Student: A tryptophan sits in a helix at the heart of this site on the target, a DUF1376 domain-containing protein. What does a 64-residue minibinder need to fit around it?

The target is: MTYIVTIRSCAVVLKLTYKGGKFQKMEVKKGTLEGEYLKQIGLLIPPLENMIEEWQGSWGDRVTYREEEANPPSLYALFLDEWFAFYHRQFGLSPKFTGADGKALKQIITYLTSNSADEEEALATWQYLLQHWGQLDEFHQRNTDLKYINSQLNKILQNAKRGNSKAKSSVSNDFKRRVFEGLFAE

The starting binder is: MLFNKDYVLNSDDPKPEAKQLLADMEKIIKSLEAAGDEQSQEFLKIHRDSYDDLKEYFKKKGYV

Backbone model:
């Protein structure tokens, strides 16, 4: 079982791992531990998993312990789910997925994230590309694999943008803006 | 910054915060003392040492 530890007084986020109800491992998930904080990190670690609720009660709002959530899924998992759903829609079967495919997907995510305002916009771009796959030039469409998409990502994104502009330029521009800017308005 | 001291030093009213922090650490120490396992007994020394050091520091500050 794993737990996320947040500390009110600093930006450090820790991850605690328990096996058989005993503390096994601590990882720094965010931030940097300076040497003086290392002396105190042990105070934040319940030696037994069943003590976590008691530590939470005793530290109050100074420290928060939360079981690592399965939700929301990682950005990688969201991208992967979209790929599998798309591939199934196109071909009626699940794609083979190797280490090379995983590496290509990580590179696609890195590129889109670097060119987006946030992770939600990056995911929306990925969804848009896959939803409009049938509107790409035919030579792109016949190369439905992650390694190809990664190697040609700029060209594929340009092609998707051009096709959309051709269909309805004014409406398409508003749609593209909404997709790339995210949905933070209620 | 040290999480134990900084919670008190950054407080608008450090005296009650210092007293509450020491009381909360006493609860943790009592829980570790009551636990029968070897790992809890190893952790106890760290908590006792930190408590004693922090209590002395707060005494010098006039908070306790």
């Amino acid at each position: 079982m794993t737990y996320i530890v947040t500390i009110r007084s600093c930006a450090v986020v820790l991850k605690l791992t328990y096996k058989g109800g005993k503390f096994q491992k601590m990882e720094v998930k965010k931030g940097t531990l300076e040497g003086e904080y290392l002396k105190q990190i042990g105070l934040l670690i319940p030696p037994l998993e069943n003590m976590i609720e008691e530590w939470q009660g005793s530290w109050g709002d100074r420290v928060t312990y939360r079981e690592e959530e399965a939700n929301p899924p990682s950005l990688y998992a969201l991208f992967l789910d979209e790929w599998f759903a798309f591939y199934h829609r196109q071909f009626g079967l699940s794609p083979k997925f190797t280490g090379a495919d995983g590496k290509a997907l990580k590179q696609i995510i890195t590129y889109l994230t670097s060119n987006s305002a946030d992770e939600e916009e990056a995911l929306a771009t990925w969804q848009y590309l896959l939803q409009h796959w049938g509107q790409l030039d035919e030579f792109h469409q016949r190369n439905t694999d992650l390694k190809y998409i990664n190697s040609q990502l700029n060209k594929i994104l340009q092609n998707a943008k051009r096709g959309n502009s051709k269909a309805k330029s004014s409406v398409s521009n508003d749609f593209k803006r909404r997709v790339f800017e995210g949905l933070f308005a209620e | 910054m040290l999480f134990n001291k900084d919670y008190v030093l950054n407080s608008d009213d450090p005296k009650p915060e210092a007293k509450q922090l020491l009381a909360d650490m006493e609860k943790i120490i009592k829980s570790l003392e009551a636990a029968g396992d070897e790992q809890s007994q190893e952790f106890l020394k760290i908590h006792r040492d930190s408590y004693d050091d922090l209590k002395e520091y707060f005494k010098k500050k006039g908070y306790v």

Tutor: Every structure and binding outcome here is computed rather than measured. That tryptophan is the target's Trp55, which forms a nonpolar patch with Leu43, Pro47, Met51 and Trp59. The binder covers it with helices 2 and 3, while its opening loop and helix 1 reach the target's Tyr37, Arg8 and Arg62. Each round is compared with the baseline, the best design so far.

Student: Could M1V, Y7R and L32Y together give the binder a tighter hold?

Tutor: No, the predicted hold is far looser, with no reliable pose. In the baseline, binder Met1 touches target Tyr37, Tyr7 hydrogen-bonds to the target backbone at Arg8 and Arg62, and Leu32 rests on target Pro47, Met51 and Trp55. Charge repulsion at position 7 or crowding at 32 is plausible, but this round cannot separate the replacements.

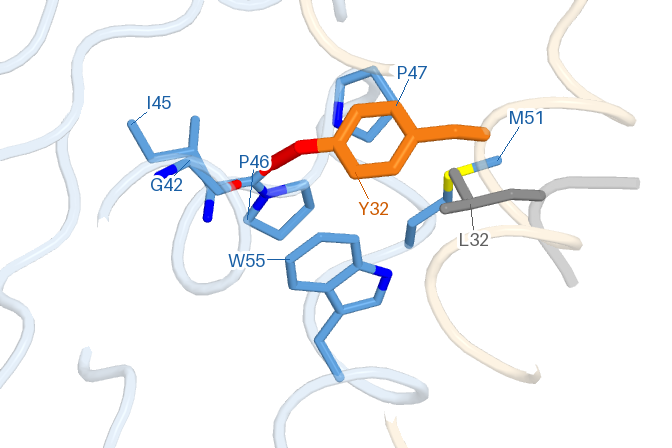
L32Y is shown with the old side chain gray, the new one orange, and target residues including Pro47, Met51 and Trp55 blue. These views use one predicted model apiece and draw its polar contacts as dashes; the text goes by what most predictions agree on, which may be fewer bonds.

Student: If I28M goes in, is the complex more or less stable?

Tutor: More stable, by prediction, so I28M joins the baseline. Like isoleucine, this helix 2 methionine lies against target Trp55, Ser58 and Trp59. Its longer, flexible chain may fit the tryptophan rings better. Elsewhere, binder Tyr7 gains a hydrogen bond to target Asp61, while binder Met25 leaves target Trp59.

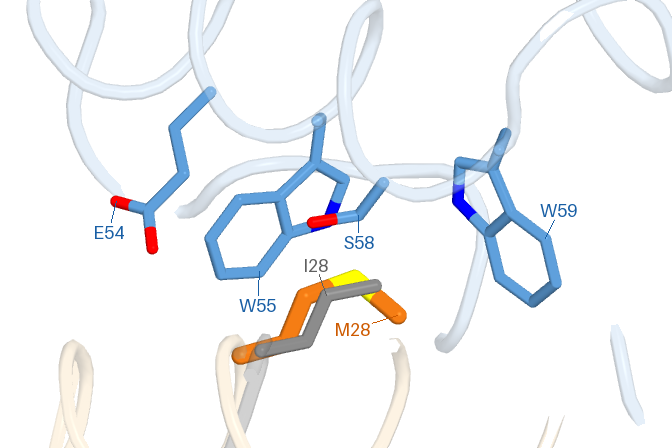
I28M is shown with target Glu54, Trp55, Ser58 and Trp59.

Student: Assuming the L2I variant is built, does it beat the baseline at binding?

Tutor: Probably not; they are predicted to be even, so the baseline stays. In the opening loop, isoleucine keeps leucine's contact with target Glu36 and adds Tyr37, while the hydrogen bond to target Asp61 disappears. Either shape seems acceptable here.

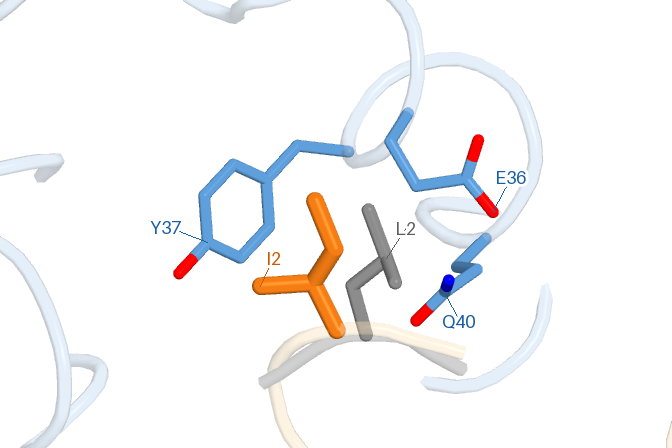
L2I is shown with target Glu36, Tyr37 and Gln40.

Student: Tell me what Q39M does to the interaction.

Tutor: Nothing notable in the prediction, and it is not kept. Binder Gln39, in helix 3, touches target Pro47 and hydrogen-bonds to the backbone of target Phe23. Methionine leans on both but gives up that bond, perhaps an even trade.

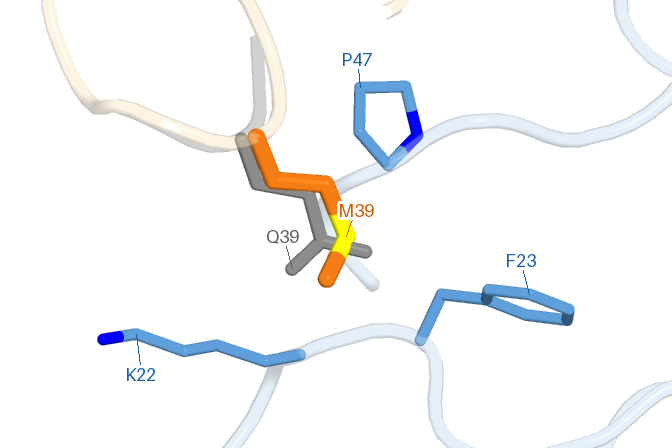
Q39M is shown with target Lys22, Phe23 and Pro47.

Student: Could H47R tighten the binder's hold?

Tutor: No, the modelled hold is much looser. Binder His47, in helix 3, sits against target Leu43 and Trp55, whereas the arginine variant finds no dependable placement. A long, charged chain probably suits this nonpolar spot less than a compact ring does.

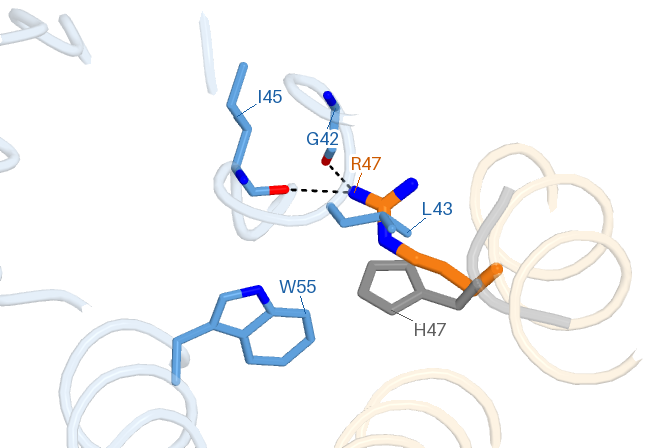
H47R is shown with target Gly42, Leu43, Ile45 and Trp55.

Student: With L32A, is the complex more or less stable?

Tutor: Far less stable, as computed, and its arrangement becomes uncertain. Binder Leu32 reaches from helix 2 to target Pro47, Met51 and Trp55. Alanine's methyl group is probably too short to fill the space among them.

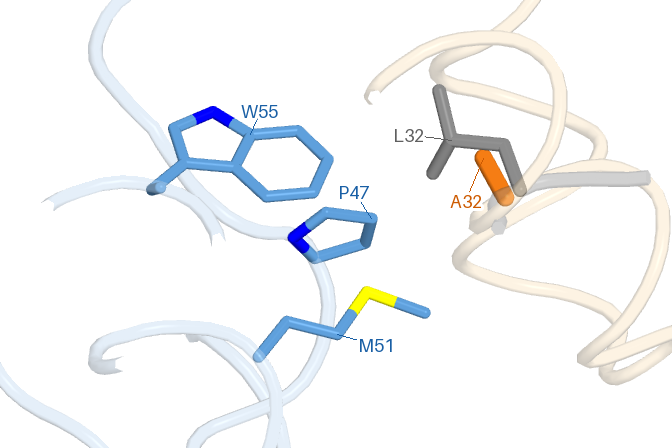
L32A is shown with target Pro47, Met51 and Trp55.

Student: Would a variant with L2K, I46M and H47L beat the baseline?

Tutor: Probably not; it is predicted to fall far short, without a trustworthy pose. In the baseline, binder Leu2 touches target Glu36, Ile46 grazes target Gly42 and Leu43, and His47 meets target Leu43 and Trp55. Losing the histidine is a suspect, given H47R, but the other replacements may contribute.

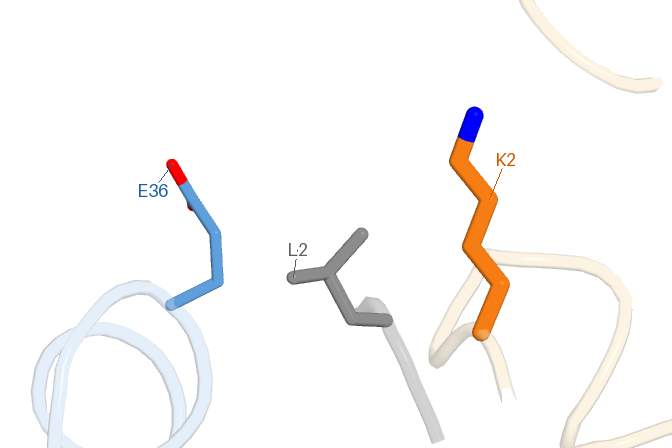
L2K is overlaid on the baseline's pose beside target Glu36.

Student: What does F43L do to the interaction?

Tutor: It greatly loosens the predicted interaction. Binder Phe43, in helix 3, spans target Ile45 and Pro47, while leucine reaches only Pro47. The broad ring seems necessary to cover this target loop. The bond to target Asp61 also goes, but L2I loses it without apparent cost.

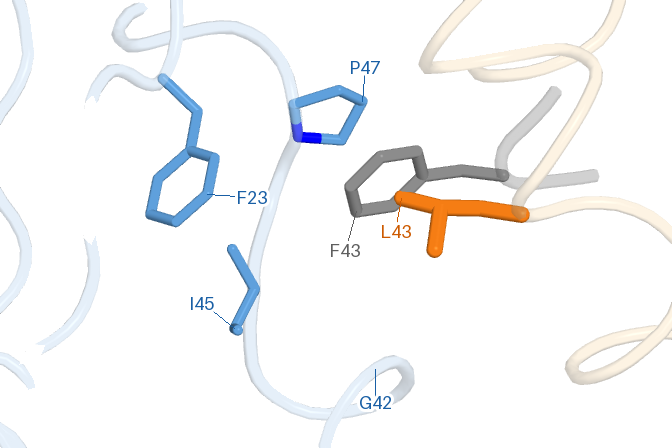
F43L is shown with target Phe23, Gly42, Ile45 and Pro47.

Student: Could E26K, S31R and S50N together give a tighter hold?

Tutor: Yes, a tighter predicted hold, and all three enter the baseline. In helix 2, binder Ser31 hydrogen-bonds to target Glu54; arginine makes that a salt bridge and lays its long chain against target Met51 and Trp55. In helix 3, binder Asn50 stays on target Leu43 but exchanges serine's hydrogen bond to target Gln40 for one to the backbone of target Lys39. Binder position 26 has no lasting contact either way. Arginine offers an appealing explanation, but no replacement is tested alone.

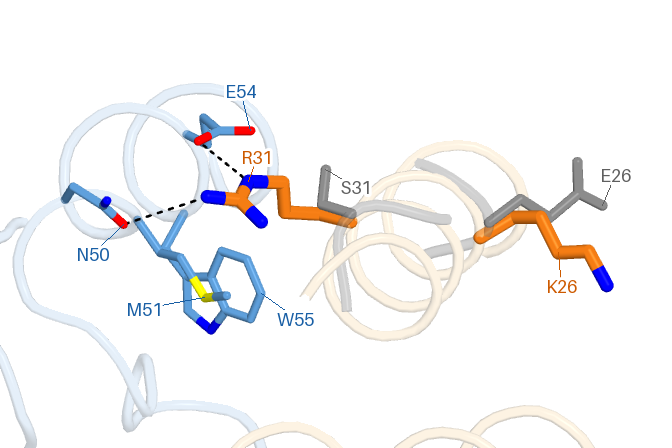
S31R and E26K are shown with target Met51, Glu54 and Trp55.

Student: If L2I goes into this baseline, is the complex more or less stable?

Tutor: About equally stable in the model, so Leu2 stays. Leucine now only brushes target Gln40, whereas isoleucine lies against target Glu36 and Tyr37. Added contact evidently need not improve a design.

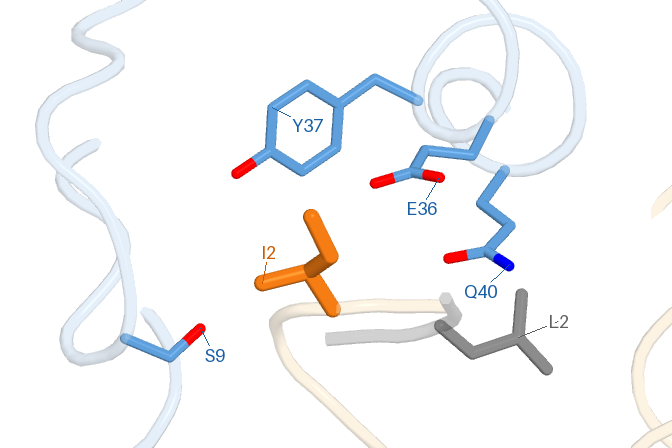
L2I is shown with target Ser9, Glu36, Tyr37 and Gln40.

Student: Assuming M1Y, F3H and H47V are combined, does that beat the baseline?

Tutor: Probably not; predicted binding is far weaker, and no clear pose emerges. In the baseline, binder Met1 hydrogen-bonds through its backbone to target Gln40, and binder Phe3 nestles among target Ile7, Gln40, Leu44 and Trp59. Histidine may be too polar there, and valine at 47 may not span target Leu43 and Trp55. Their separate effects are unknown.

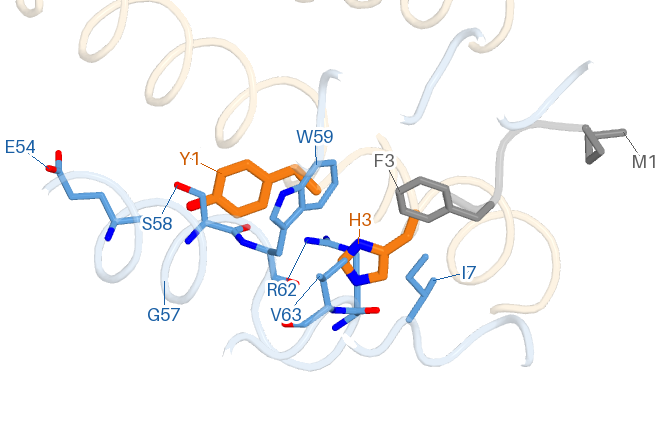
F3H and M1Y are overlaid on the baseline's pose with target residues including Ile7, Trp59 and Val63.

Student: Say what Q39M does to the interaction now.

Tutor: Again nothing notable; the computed interaction holds, and Gln39 remains. Methionine once more swaps the hydrogen bond to target Phe23 for nonpolar contact, keeping target Pro47.

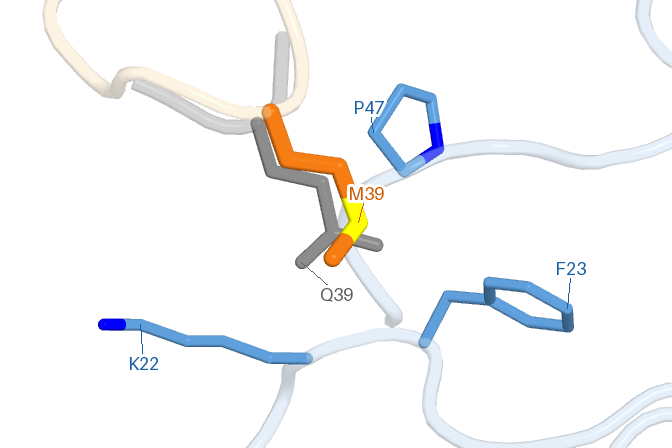
Q39M is shown beside target Lys22, Phe23 and Pro47.

Student: Could L32Y alone give a tighter hold?

Tutor: No, a far looser one is expected, with no convincing pose. Tyrosine's bulky, polar-tipped ring probably cannot fit where leucine meets target Pro47, Met51 and Trp55. Together with L32A, this suggests a space that demands a particular size.

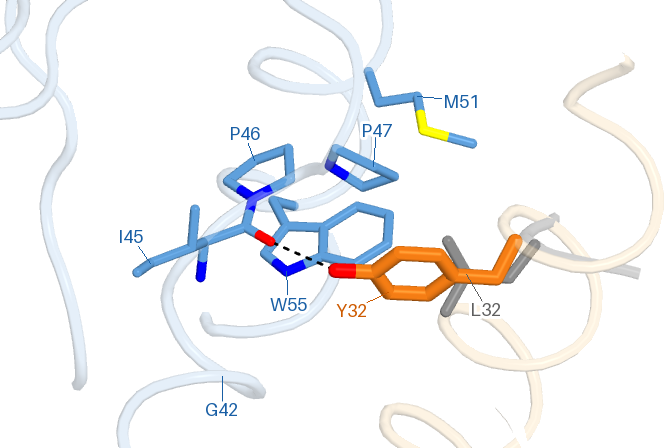
L32Y is shown with target residues including Ile45, Pro47, Met51 and Trp55.

Student: Does S40I make the complex more or less stable?

Tutor: Less stable, by prediction. Binder Ser40, in helix 3, only skims target Pro47, Leu48 and Met51. Isoleucine presses on Pro47 and Leu48, but binder Asp37 loses target Leu48, and binder Asn50 loses its bond to target Lys39. The added bulk may nudge the helix out of place.

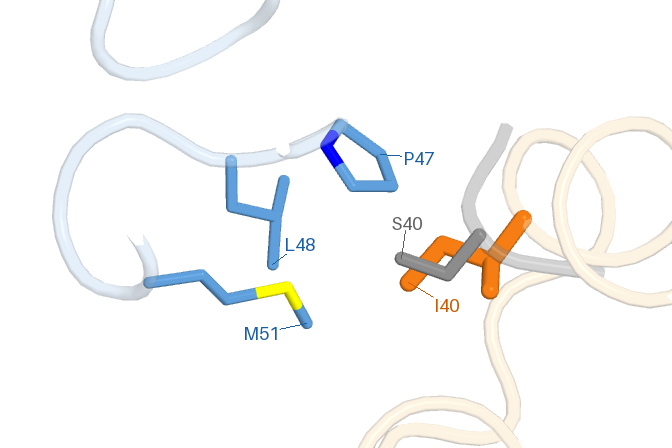
S40I is shown with target Pro47, Leu48 and Met51.

Student: Would an N4D variant beat the baseline at binding?

Tutor: Most likely yes, the predictions say, and it becomes the baseline. Binder Asn4, in helix 1, touches target Trp59; aspartate instead forms salt bridges with target Arg8 and Arg62. The side chains are similar in size, so the negative charge probably explains the gain. Binder Phe3 also adds a backbone hydrogen bond to target Ser9.

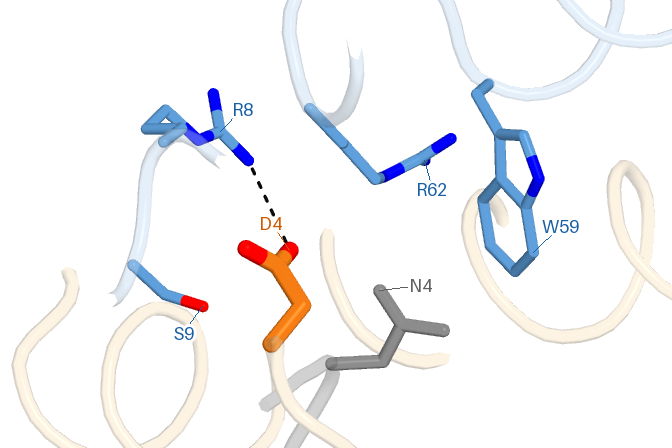
N4D is shown with target Arg8, Ser9, Trp59 and Arg62.

Student: What does F3I do to the interaction?

Tutor: The modelled interaction holds about level, so Phe3 stays. Isoleucine keeps the contact with target Leu44 and the backbone hydrogen bond to target Gln40, but loses target Ile7 and Ser9. The contacts don't explain why those losses cost so little.

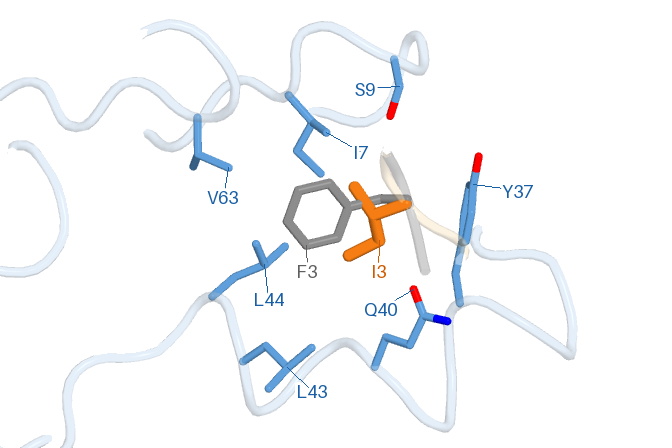
F3I is shown with target residues including Ile7, Ser9, Gln40 and Leu44.

Student: Which design comes out best overall?

Tutor: The one carrying N4D, E26K, I28M, S31R and S50N. It is predicted to bind far better than the start, with a confidently modelled interface.

Its sequence is: MLFDKDYVLNSDDPKPEAKQLLADMKKMIKRLEAAGDEQSQEFLKIHRDNYDDLKEYFKKKGYV

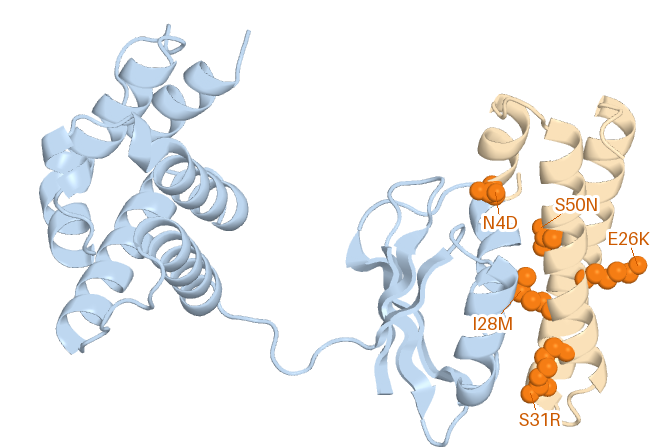
The whole complex is shown with the target pale blue, the binder pale orange, and side chains that differ from the start as orange spheres.

Student: So what does this target want from a binder?

Tutor: The predictions favor a closely fitted cover over the target's Trp55 and its nonpolar neighbours. On the binder, that means flexible Met28 against the tryptophans, medium-sized Leu32, aromatic Phe43 and compact His47. Around that core they favor complementary charges: binder Asp4 facing target Arg8 and Arg62, and binder Arg31 facing target Glu54, though Arg31 is supported only together with Lys26 and Asn50.

Binder positions 2 and 3 tolerate isoleucine, and 39 tolerates methionine, without predicted gain. The predictions argue against alanine or tyrosine at 32, shrinking Phe43 to leucine, putting bulky isoleucine at 40, and replacing His47, where arginine gives the clearest evidence.